A glutamate on a helix of the target, a protein from Streptosporangiaceae annotated as histone H3/H4, offers a binder two kinds of surface: a charged tip for polar partners and a short hydrocarbon stem to lean against. The binder here is a nanobody of 115 residues, numbered sequentially along the chain rather than by an antibody scheme. All structures and outcomes that follow are computed predictions, assessed at the interface, and none is measured.

Target sequence: MRSDLVRAAELIVSSSRLKELQECSALLRKTRQRAEEIVTHAKRVLADAEREGDVERIMTCASQYEQARAAYCRVVNAYITLCRRINQERQELLRDCQEQPDGLVSGHA

Starting nanobody: EVQLVESGGGLVQTGDSLRLSCAASGSLFNIQYMAWFRQAPGKQRELVARVMRDGDILYADFAKVRFTISRDTAKQTVYLQMSSLRPEDTAVYYCAVFKGSDFYWGQGTQVTVSS

Predicted structure:
């Protein structure tokens, strides 16, 4: 009675949550790629400043490179966290489907 | 918040070798850039060599053949091995560390190479 209806609602919510997390993952992947490009560019600029030998420019470019690298690391950490969450949601969804016959749950969706 | 202590400088003869050390202390987490600079009398300070956290090394042209930078990540110590020293290498050698958004500088160690 309540158990069957509540379980069906929980599966719908979990599937919707998983889909949203996967869409966020695609966006984070693109953001990670862009952040990596910025780091690569900042490292080239630092190397140019180092070859020129201007201490003030080296210090500025090193700061900009570290800022880019720190931002990239934050995006990578967010992506890893999201991937763990997606795995967790998939495993919970699979357990819930195995506990309920597909025909019964599908009739409510 | 980072303190740097250089050592190993001194008076040597042309052709000699010298090893400089820079020990970092204080808040040492997340040092990204360790370097040696030098300043000869009447000249601007110039990069000698640096090592990044990932191990990437860069040398100034004058240092590529004769000098070697290395680091001990456990001790957060950077070394500069100098060989085939020449009078034009006479300078104050400075250790520098980049951490967070700031560069930290040592007080320098004098290297004097006599003819």
């Amino acid at each position: 009675m309540r158990s069957d209806l509540v379980r069906a609602a929980e599966l719908i919510v979990s599937s919707s949550r998983l889909k949203e997390l996967q869409e966020c993952s695609a966006l984070l992947r693109k953001t990670r790629q862009r952040a990596e490009e910025i780091v690569t560019h900042a490292k080239r600029v630092l190397a140019d400043a180092e070859r020129e030998g201007d201490v003030e420019r080296i210090m500025t470019c090193a700061s900009q490179y570290e800022q880019a690298r720190a931002a990239y690391c934050r995006v990578v950490n967010a992506y890893i966290t999201l991937c763990r969450r997606i795995n967790q949601e998939r495993q919970e969804l699979l357990r819930d489907c195995q506990e309920q016959p597909d025909g019964l749950v599908s009739g409510h969706a | 918040e980072v303190q740097l202590v250089e050592s190993g400088g001194g008076l040597v003869q042309t052709g000699d070798s010298l090893r400089l050390s820079c020990a970092a202390s204080g808040s040492l987490f997340n040092i990204q850039y360790m370097a040696w600079f030098r300043q000869a009398p009447g000249k601007q300070r110039e990069l000698v060599a640096r090592v990044m956290r990932d191990g990437d090394i860069l040398y100034a042209d004058f240092a590529k053949v004769r000098f070697t930078i290395s680091r001990d990540t456990a001790k957060q110590t950077v070394y500069l091995q100098m060989s085939s020293l020449r009078p034009e290498d006479t300078a104050v050698y400075y250790c520098a560390v980049f951490k967070g958004s700031d560069f930290y500088w040592g007080q320098g160690t004098q290297v004097t190479v006599s003819s």

That glutamate is the target's Glu50. In the starting model it is surrounded by the binder's Tyr33, Leu47, Arg50 and Leu58. The binder's CDR2 aspartates pair with the target's Lys43, its CDR3 phenylalanines cover the target's helix from Met59 to Glu66, and its framework residues Phe37, Arg45 and Trp105 meet the target's Val55. Each mutant is made from the running best and compared with it.

The first mutant combines Y33R in CDR1 with M52F in CDR2. Tyr33 lies against the target's Leu46 and Glu50 and hydrogen-bonds to the latter, while Met52 rests on the target's Tyr65. Predicted affinity is about the same, and the starting design remains the running best. Arg33 forms a salt bridge with Glu50, and Phe52 touches both Lys43 and Tyr65 on the target. These gains may merely offset lost packing, including that against the target's Leu46, Val55 and Ala62.

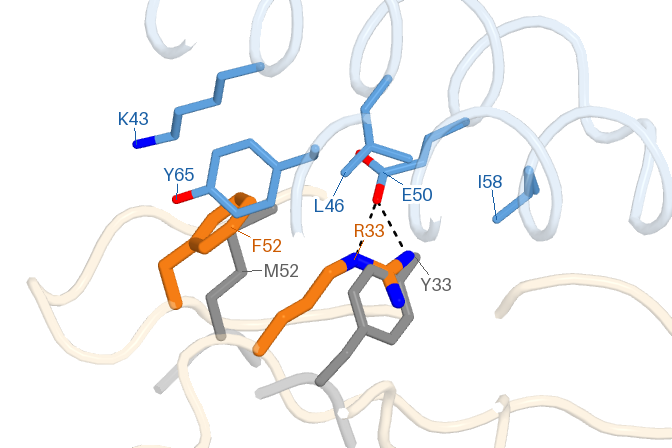
Y33R and M52F with the target's Lys43, Leu46, Glu50, Ile58 and Tyr65; in the close-ups, old side chains are gray, new ones orange and target residues blue. Here and below, any dashes link polar atoms that lie close in one sampled model; the description keeps to bonds found in a majority of the models.

N30R replaces a CDR1 asparagine that has no lasting contact with the target. Computed binding hardly moves, and the mutation is not kept. The arginine finds no steady partner either, so its charge probably contributes little.

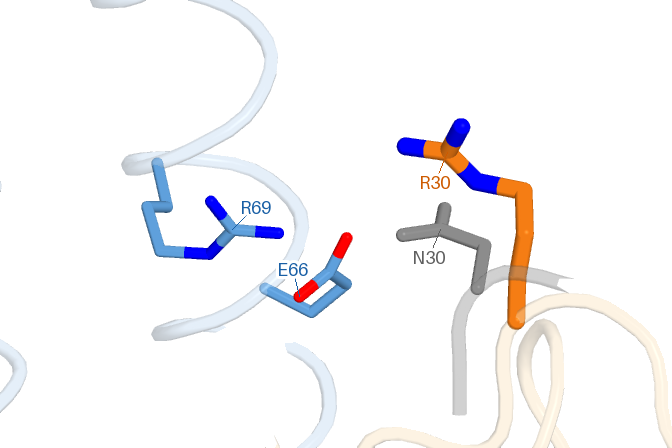
N30R with the target's Glu66 and Arg69.

Y33I and D56F together remove the tyrosine that holds the target's Leu46 and Glu50 and a CDR2 aspartate paired with the target's Lys43. This mutant is expected to be a much weaker binder and is set aside. No reliable bound arrangement emerges. Neither replacement can supply the polar interaction of its predecessor, a plausible cause, although the blame cannot be divided.

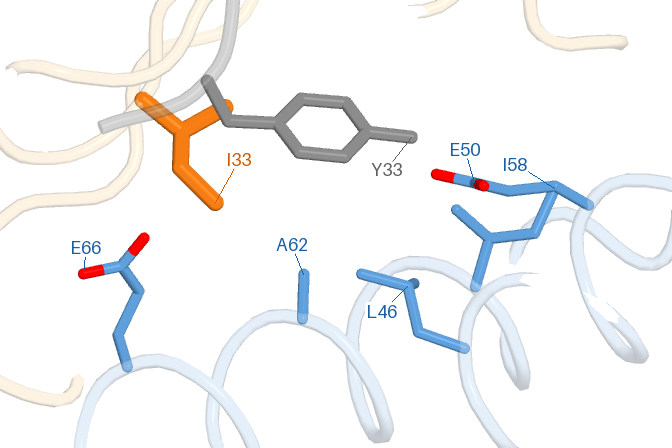
Y33I with the target's Leu46, Glu50, Ile58, Ala62 and Glu66.

R50Y and M52Q both fall in CDR2, where the binder's Arg50 packs and pairs with the target's Glu50, and Met52 touches the target's Tyr65. Computed binding goes down sharply, and the pair is dropped. The model cannot place this nanobody with confidence. Leaving the glutamate without its positive partner may be costly, though the more polar residue at 52 could also contribute.

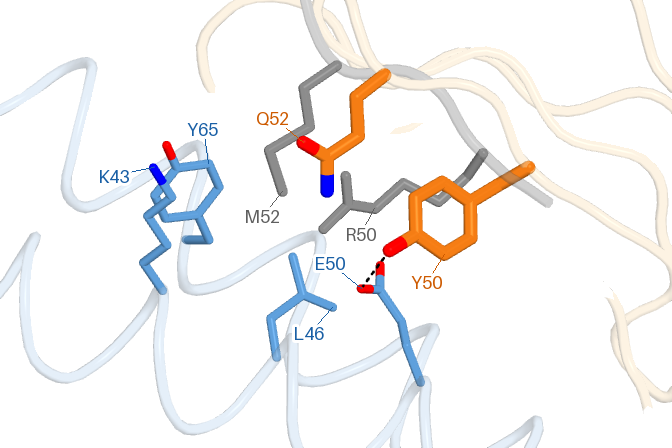
R50Y and M52Q with the target's Lys43, Leu46, Glu50 and Tyr65.

M34I changes a CDR1 residue with no regular target contact, and S101G a CDR3 serine that only grazes the target's Ser63. The mutant is predicted to bind more tightly and becomes the running best. Neither new residue holds a steady contact, but the target's Ala62 now meets the binder's Tyr33 in place of Phe98. The contacts do not explain the gain; a subtle change in loop shape from either mutation is possible.

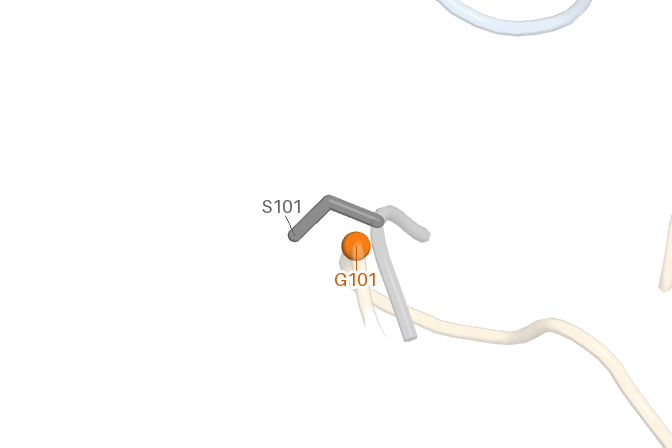
S101G, with no target residue near enough to be drawn.

F98W enlarges the CDR3 ring that lies on the target's Ser63 and Glu66. Predicted affinity is lower, so Phe98 stays. Tryptophan touches the same residues and gains nothing, which suggests that its extra bulk is awkward this close to the helix.

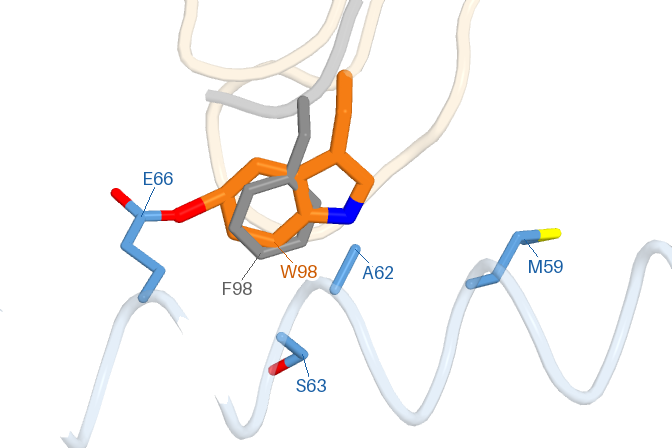
F98W with the target's Met59, Ala62, Ser63 and Glu66.

Y33K comes paired with F98N. In the running best, Tyr33 reaches the target's Leu46, Glu50, Ile58 and Ala62, and Phe98 covers its Ser63 and Glu66. The mutant is predicted to bind far more weakly and is discarded. Its position on the target is too uncertain to read contacts from. Lysine could in principle pair with Glu50, but losing both rings at once probably strips away too much packing surface.

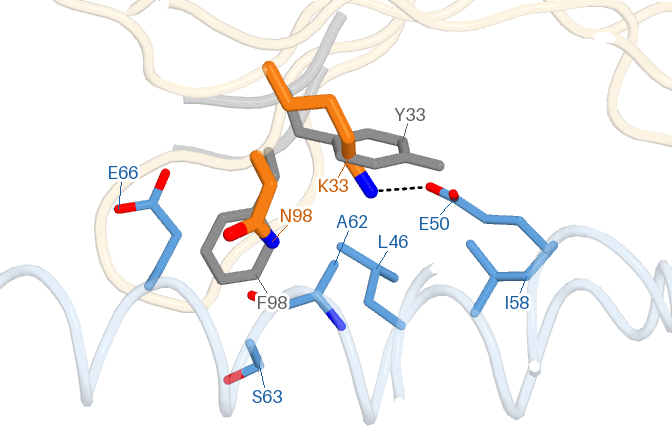
Y33K and F98N with the target's Leu46, Glu50, Ile58, Ala62, Ser63 and Glu66.

G100S adds a small side chain to a CDR3 glycine that makes no consistent target contact. Computed binding is essentially unchanged, and the glycine is retained. The serine also stays clear of the target, so the loop seems to tolerate it without using it.

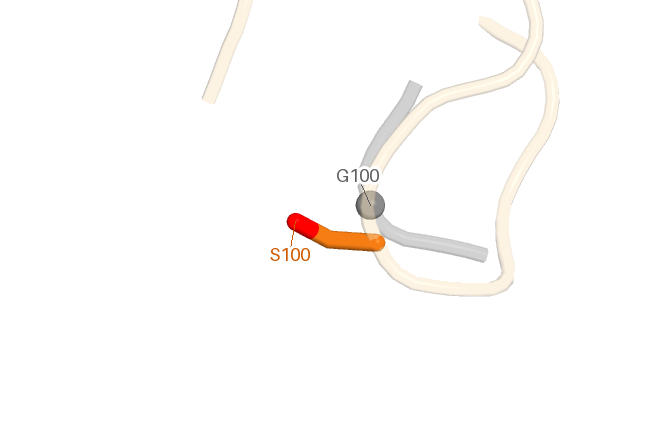
G100S, with no target residue close enough to appear.

F98L puts a branched aliphatic side chain in place of the ring on the target's Ser63 and Glu66. Computed binding goes up, and this mutant takes over as the running best. Leu98 keeps those contacts and adds the target's Ala62. Alanine and serine leave the helix surface low here, and a compact leucine probably settles onto it more closely than a rigid ring can.

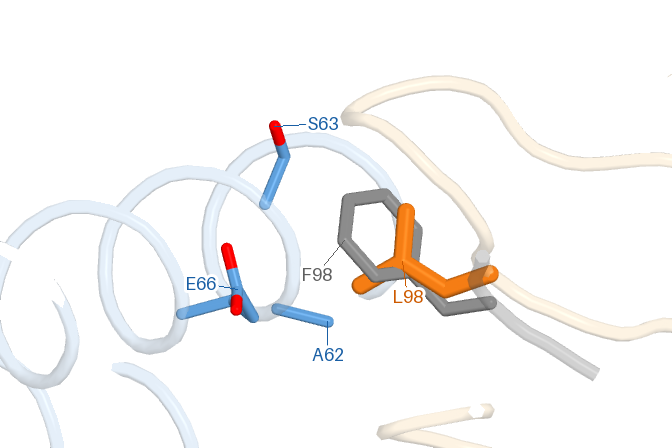
F98L with the target's Ala62, Ser63 and Glu66.

Q32F and M52L alter a CDR1 glutamine that leans on the target's Glu66 and the methionine on the target's Tyr65. The result is expected to be a stronger binder, and both mutations are carried forward. Phe32 spreads across the target's Tyr65, Glu66 and Arg69, whereas Leu52 only brushes Tyr65. A hydrophobic side chain suits an aromatic ring flanked by the hydrocarbon stems of charged residues. The contacts thus point toward Phe32, but neither mutation is tested alone.

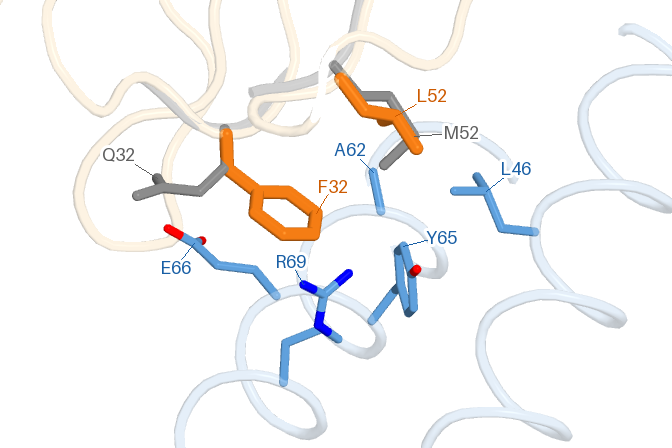
Q32F and M52L with the target's Leu46, Ala62, Tyr65, Glu66 and Arg69.

L98W exchanges the leucine on the target's Ala62, Ser63 and Glu66 for tryptophan. Predicted affinity is much lower, and Leu98 is kept. Trp98 touches the target's Met59 and Ser63 and hydrogen-bonds to its Glu66, and some packing appears around the binder's CDR2. However, both Trp98 and the binder's Tyr33 are off Ala62, Phe32 leaves the target's Arg69, and Arg45 leaves its Val55. The large ring appears to shift the whole nanobody, at a cost the hydrogen bond does not repay.

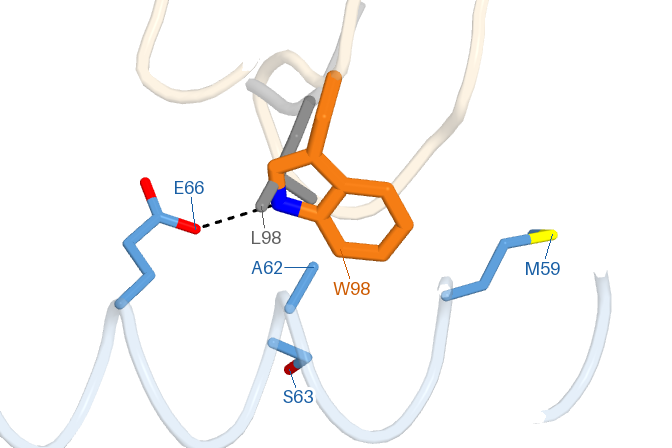
L98W with the target's Met59, Ala62, Ser63 and Glu66.

F32M swaps the ring over the target's Tyr65, Glu66 and Arg69 for a flexible chain. The mutant is predicted to bind about as tightly, and Phe32 stays. Met32 covers the same residues, suggesting that hydrophobic reach matters here more than aromaticity. The binder also gains packing from Leu52 to Tyr65, a salt bridge from Asp54 to the target's Lys43 and a backbone hydrogen bond from Gly100 to Glu66, without net benefit.

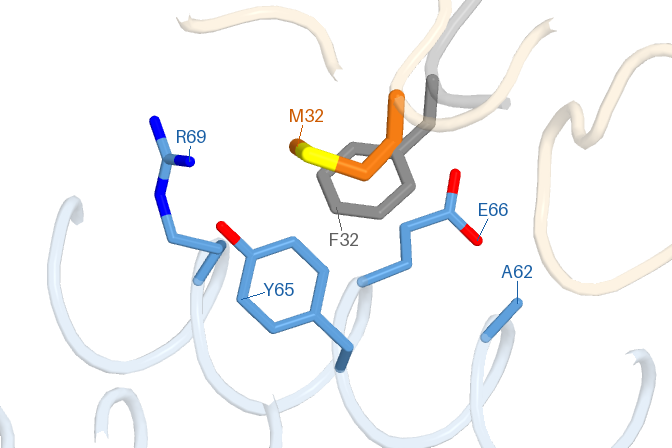
F32M with the target's Ala62, Tyr65, Glu66 and Arg69.

G101A and F103L both lie in CDR3, where Gly101 skims the target's Ser63 and Glu66 and Phe103 rests on its Met59 and Ala62. Computed binding goes down, and neither is adopted. Ala101 just reaches Ser63, and Leu103 holds only Met59. Elsewhere the binder's Trp105, Leu98 and Arg45 lose the target's Met59, Glu66 and Val55 respectively, as though this side of the interface has loosened.

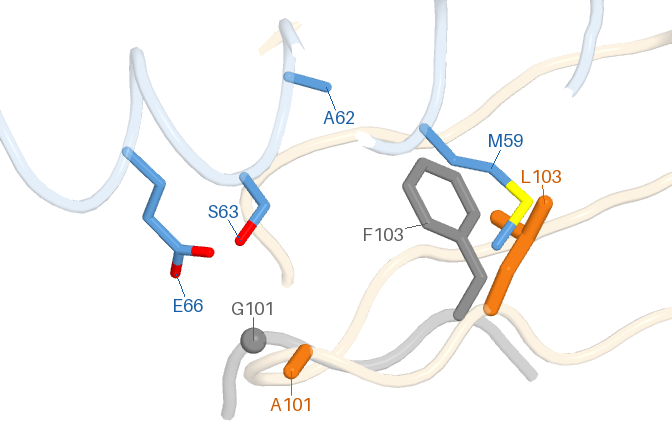
F103L and G101A with the target's Met59, Ala62, Ser63 and Glu66.

L52E and F103I replace the leucine at the edge of the target's Tyr65 and the ring on its Met59 and Ala62. The mutant is expected to be a weaker binder, leaving the running best unchanged. Glu52 pairs with the target's Lys43 but sits near the like charge of its Glu50, and the binder's Arg50 comes close to Lys43. Ile103 misses Ala62, while Met59 trades the binder's Trp105 for Tyr33 and Phe37. Repulsion, poorer packing or both may outweigh the new salt bridge.

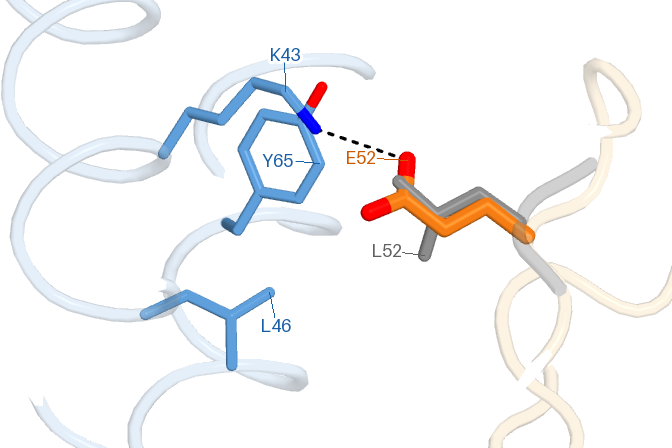
L52E with the target's Lys43, Leu46 and Tyr65.

L98I and G101P change the leucine seated on the target's Ala62, Ser63 and Glu66 and the glycine lightly touching the latter two. Predicted affinity is far lower, and the pair is not retained. Ile98 only grazes the target's Ile58, Met59 and Ala62, Pro101 has no steady contact, and the binder's Arg45, Phe103 and Trp105 all lose packing. Isoleucine branches next to the backbone and proline restricts it, so either could distort CDR3.

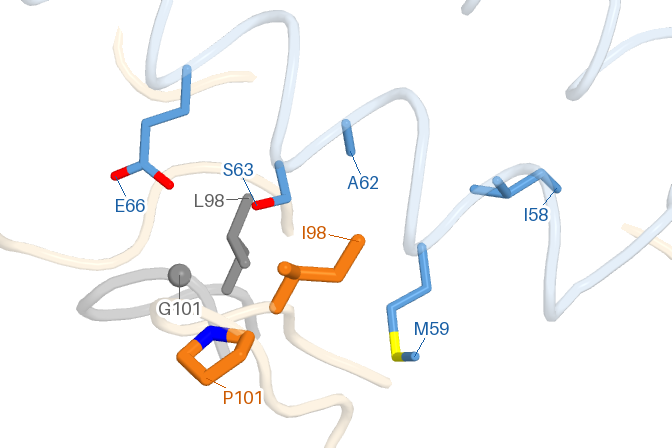
L98I and G101P with the target's Ile58, Met59, Ala62, Ser63 and Glu66.

L52D is combined with L98W, altering the slight contact with the target's Tyr65 and the packing on its Ala62, Ser63 and Glu66. This mutant is predicted to bind much more weakly and is passed over. Asp52 scarcely reaches the target's Lys43, which loses its salt bridge to the binder's Asp56. Trp98 and the binder's Tyr33 again miss Ala62, and the target's Arg69 loses Phe32 and has the binder's like-charged Arg53 nearby. Since L98W alone causes a similarly large drop, the aspartate's share is unclear.

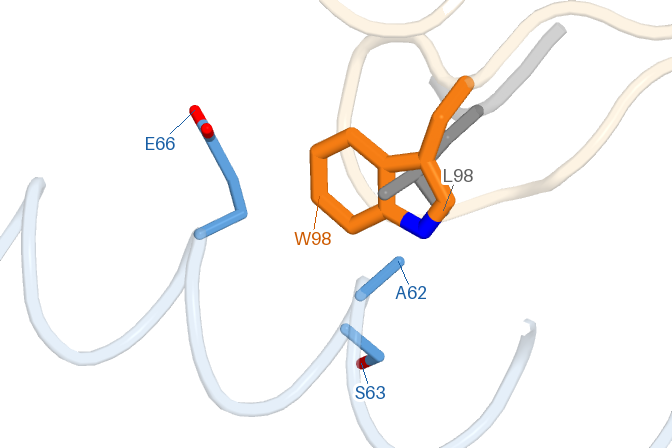
L98W with the target's Ala62, Ser63 and Glu66.

F103L on its own shrinks the side chain spanning the target's Met59 and Ala62. Computed binding goes down, so Phe103 is retained. Leu103 reaches only Met59, and the binder's Phe37, Leu98 and Trp105 slip off the target's Ile58, Glu66 and Met59 respectively. The ring seems to support its neighbours' packing as well as its own, and its removal could account for the earlier decline with G101A.

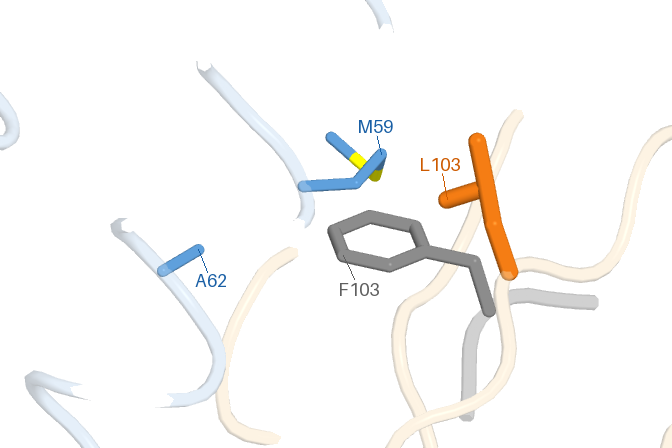
F103L with the target's Met59 and Ala62.

The best design overall carries Q32F, M34I, M52L, F98L and S101G. It is predicted to bind far more tightly than the starting nanobody, though its modelled interface is only moderately confident.

Final nanobody: EVQLVESGGGLVQTGDSLRLSCAASGSLFNIFYIAWFRQAPGKQRELVARVLRDGDILYADFAKVRFTISRDTAKQTVYLQMSSLRPEDTAVYYCAVLKGGDFYWGQGTQVTVSS

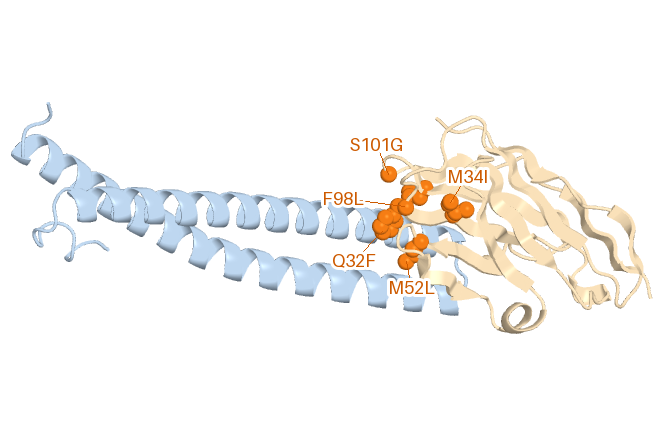
The whole final complex, with the target pale blue, the binder pale orange and side chains that differ from the start as orange spheres.

Against this target, the predictions favor polar anchors beside closely fitted hydrophobic packing. The target's Glu50 is served by the binder's Arg50 and Tyr33, and its Lys43 by Asp56, although these anchors are only ever changed alongside other residues. On the helix, the predictions favor leucine at binder position 98 over Ala62, Ser63 and Glu66, phenylalanine at 103 across Met59 and Ala62, and phenylalanine or methionine at 32 over Tyr65, Glu66 and Arg69. The binder's Phe37, Arg45 and Trp105 complete the interface around the target's Val55, while the changes tried at binder positions 30 and 100 make little difference.

The predictions most clearly disfavor tryptophan at 98 and a smaller aliphatic residue at 103. On the less direct evidence of paired mutations, they also discourage polar or acidic residues at 52, isoleucine or asparagine at 98, proline at 101, and giving up the partners of the target's Glu50 and Lys43.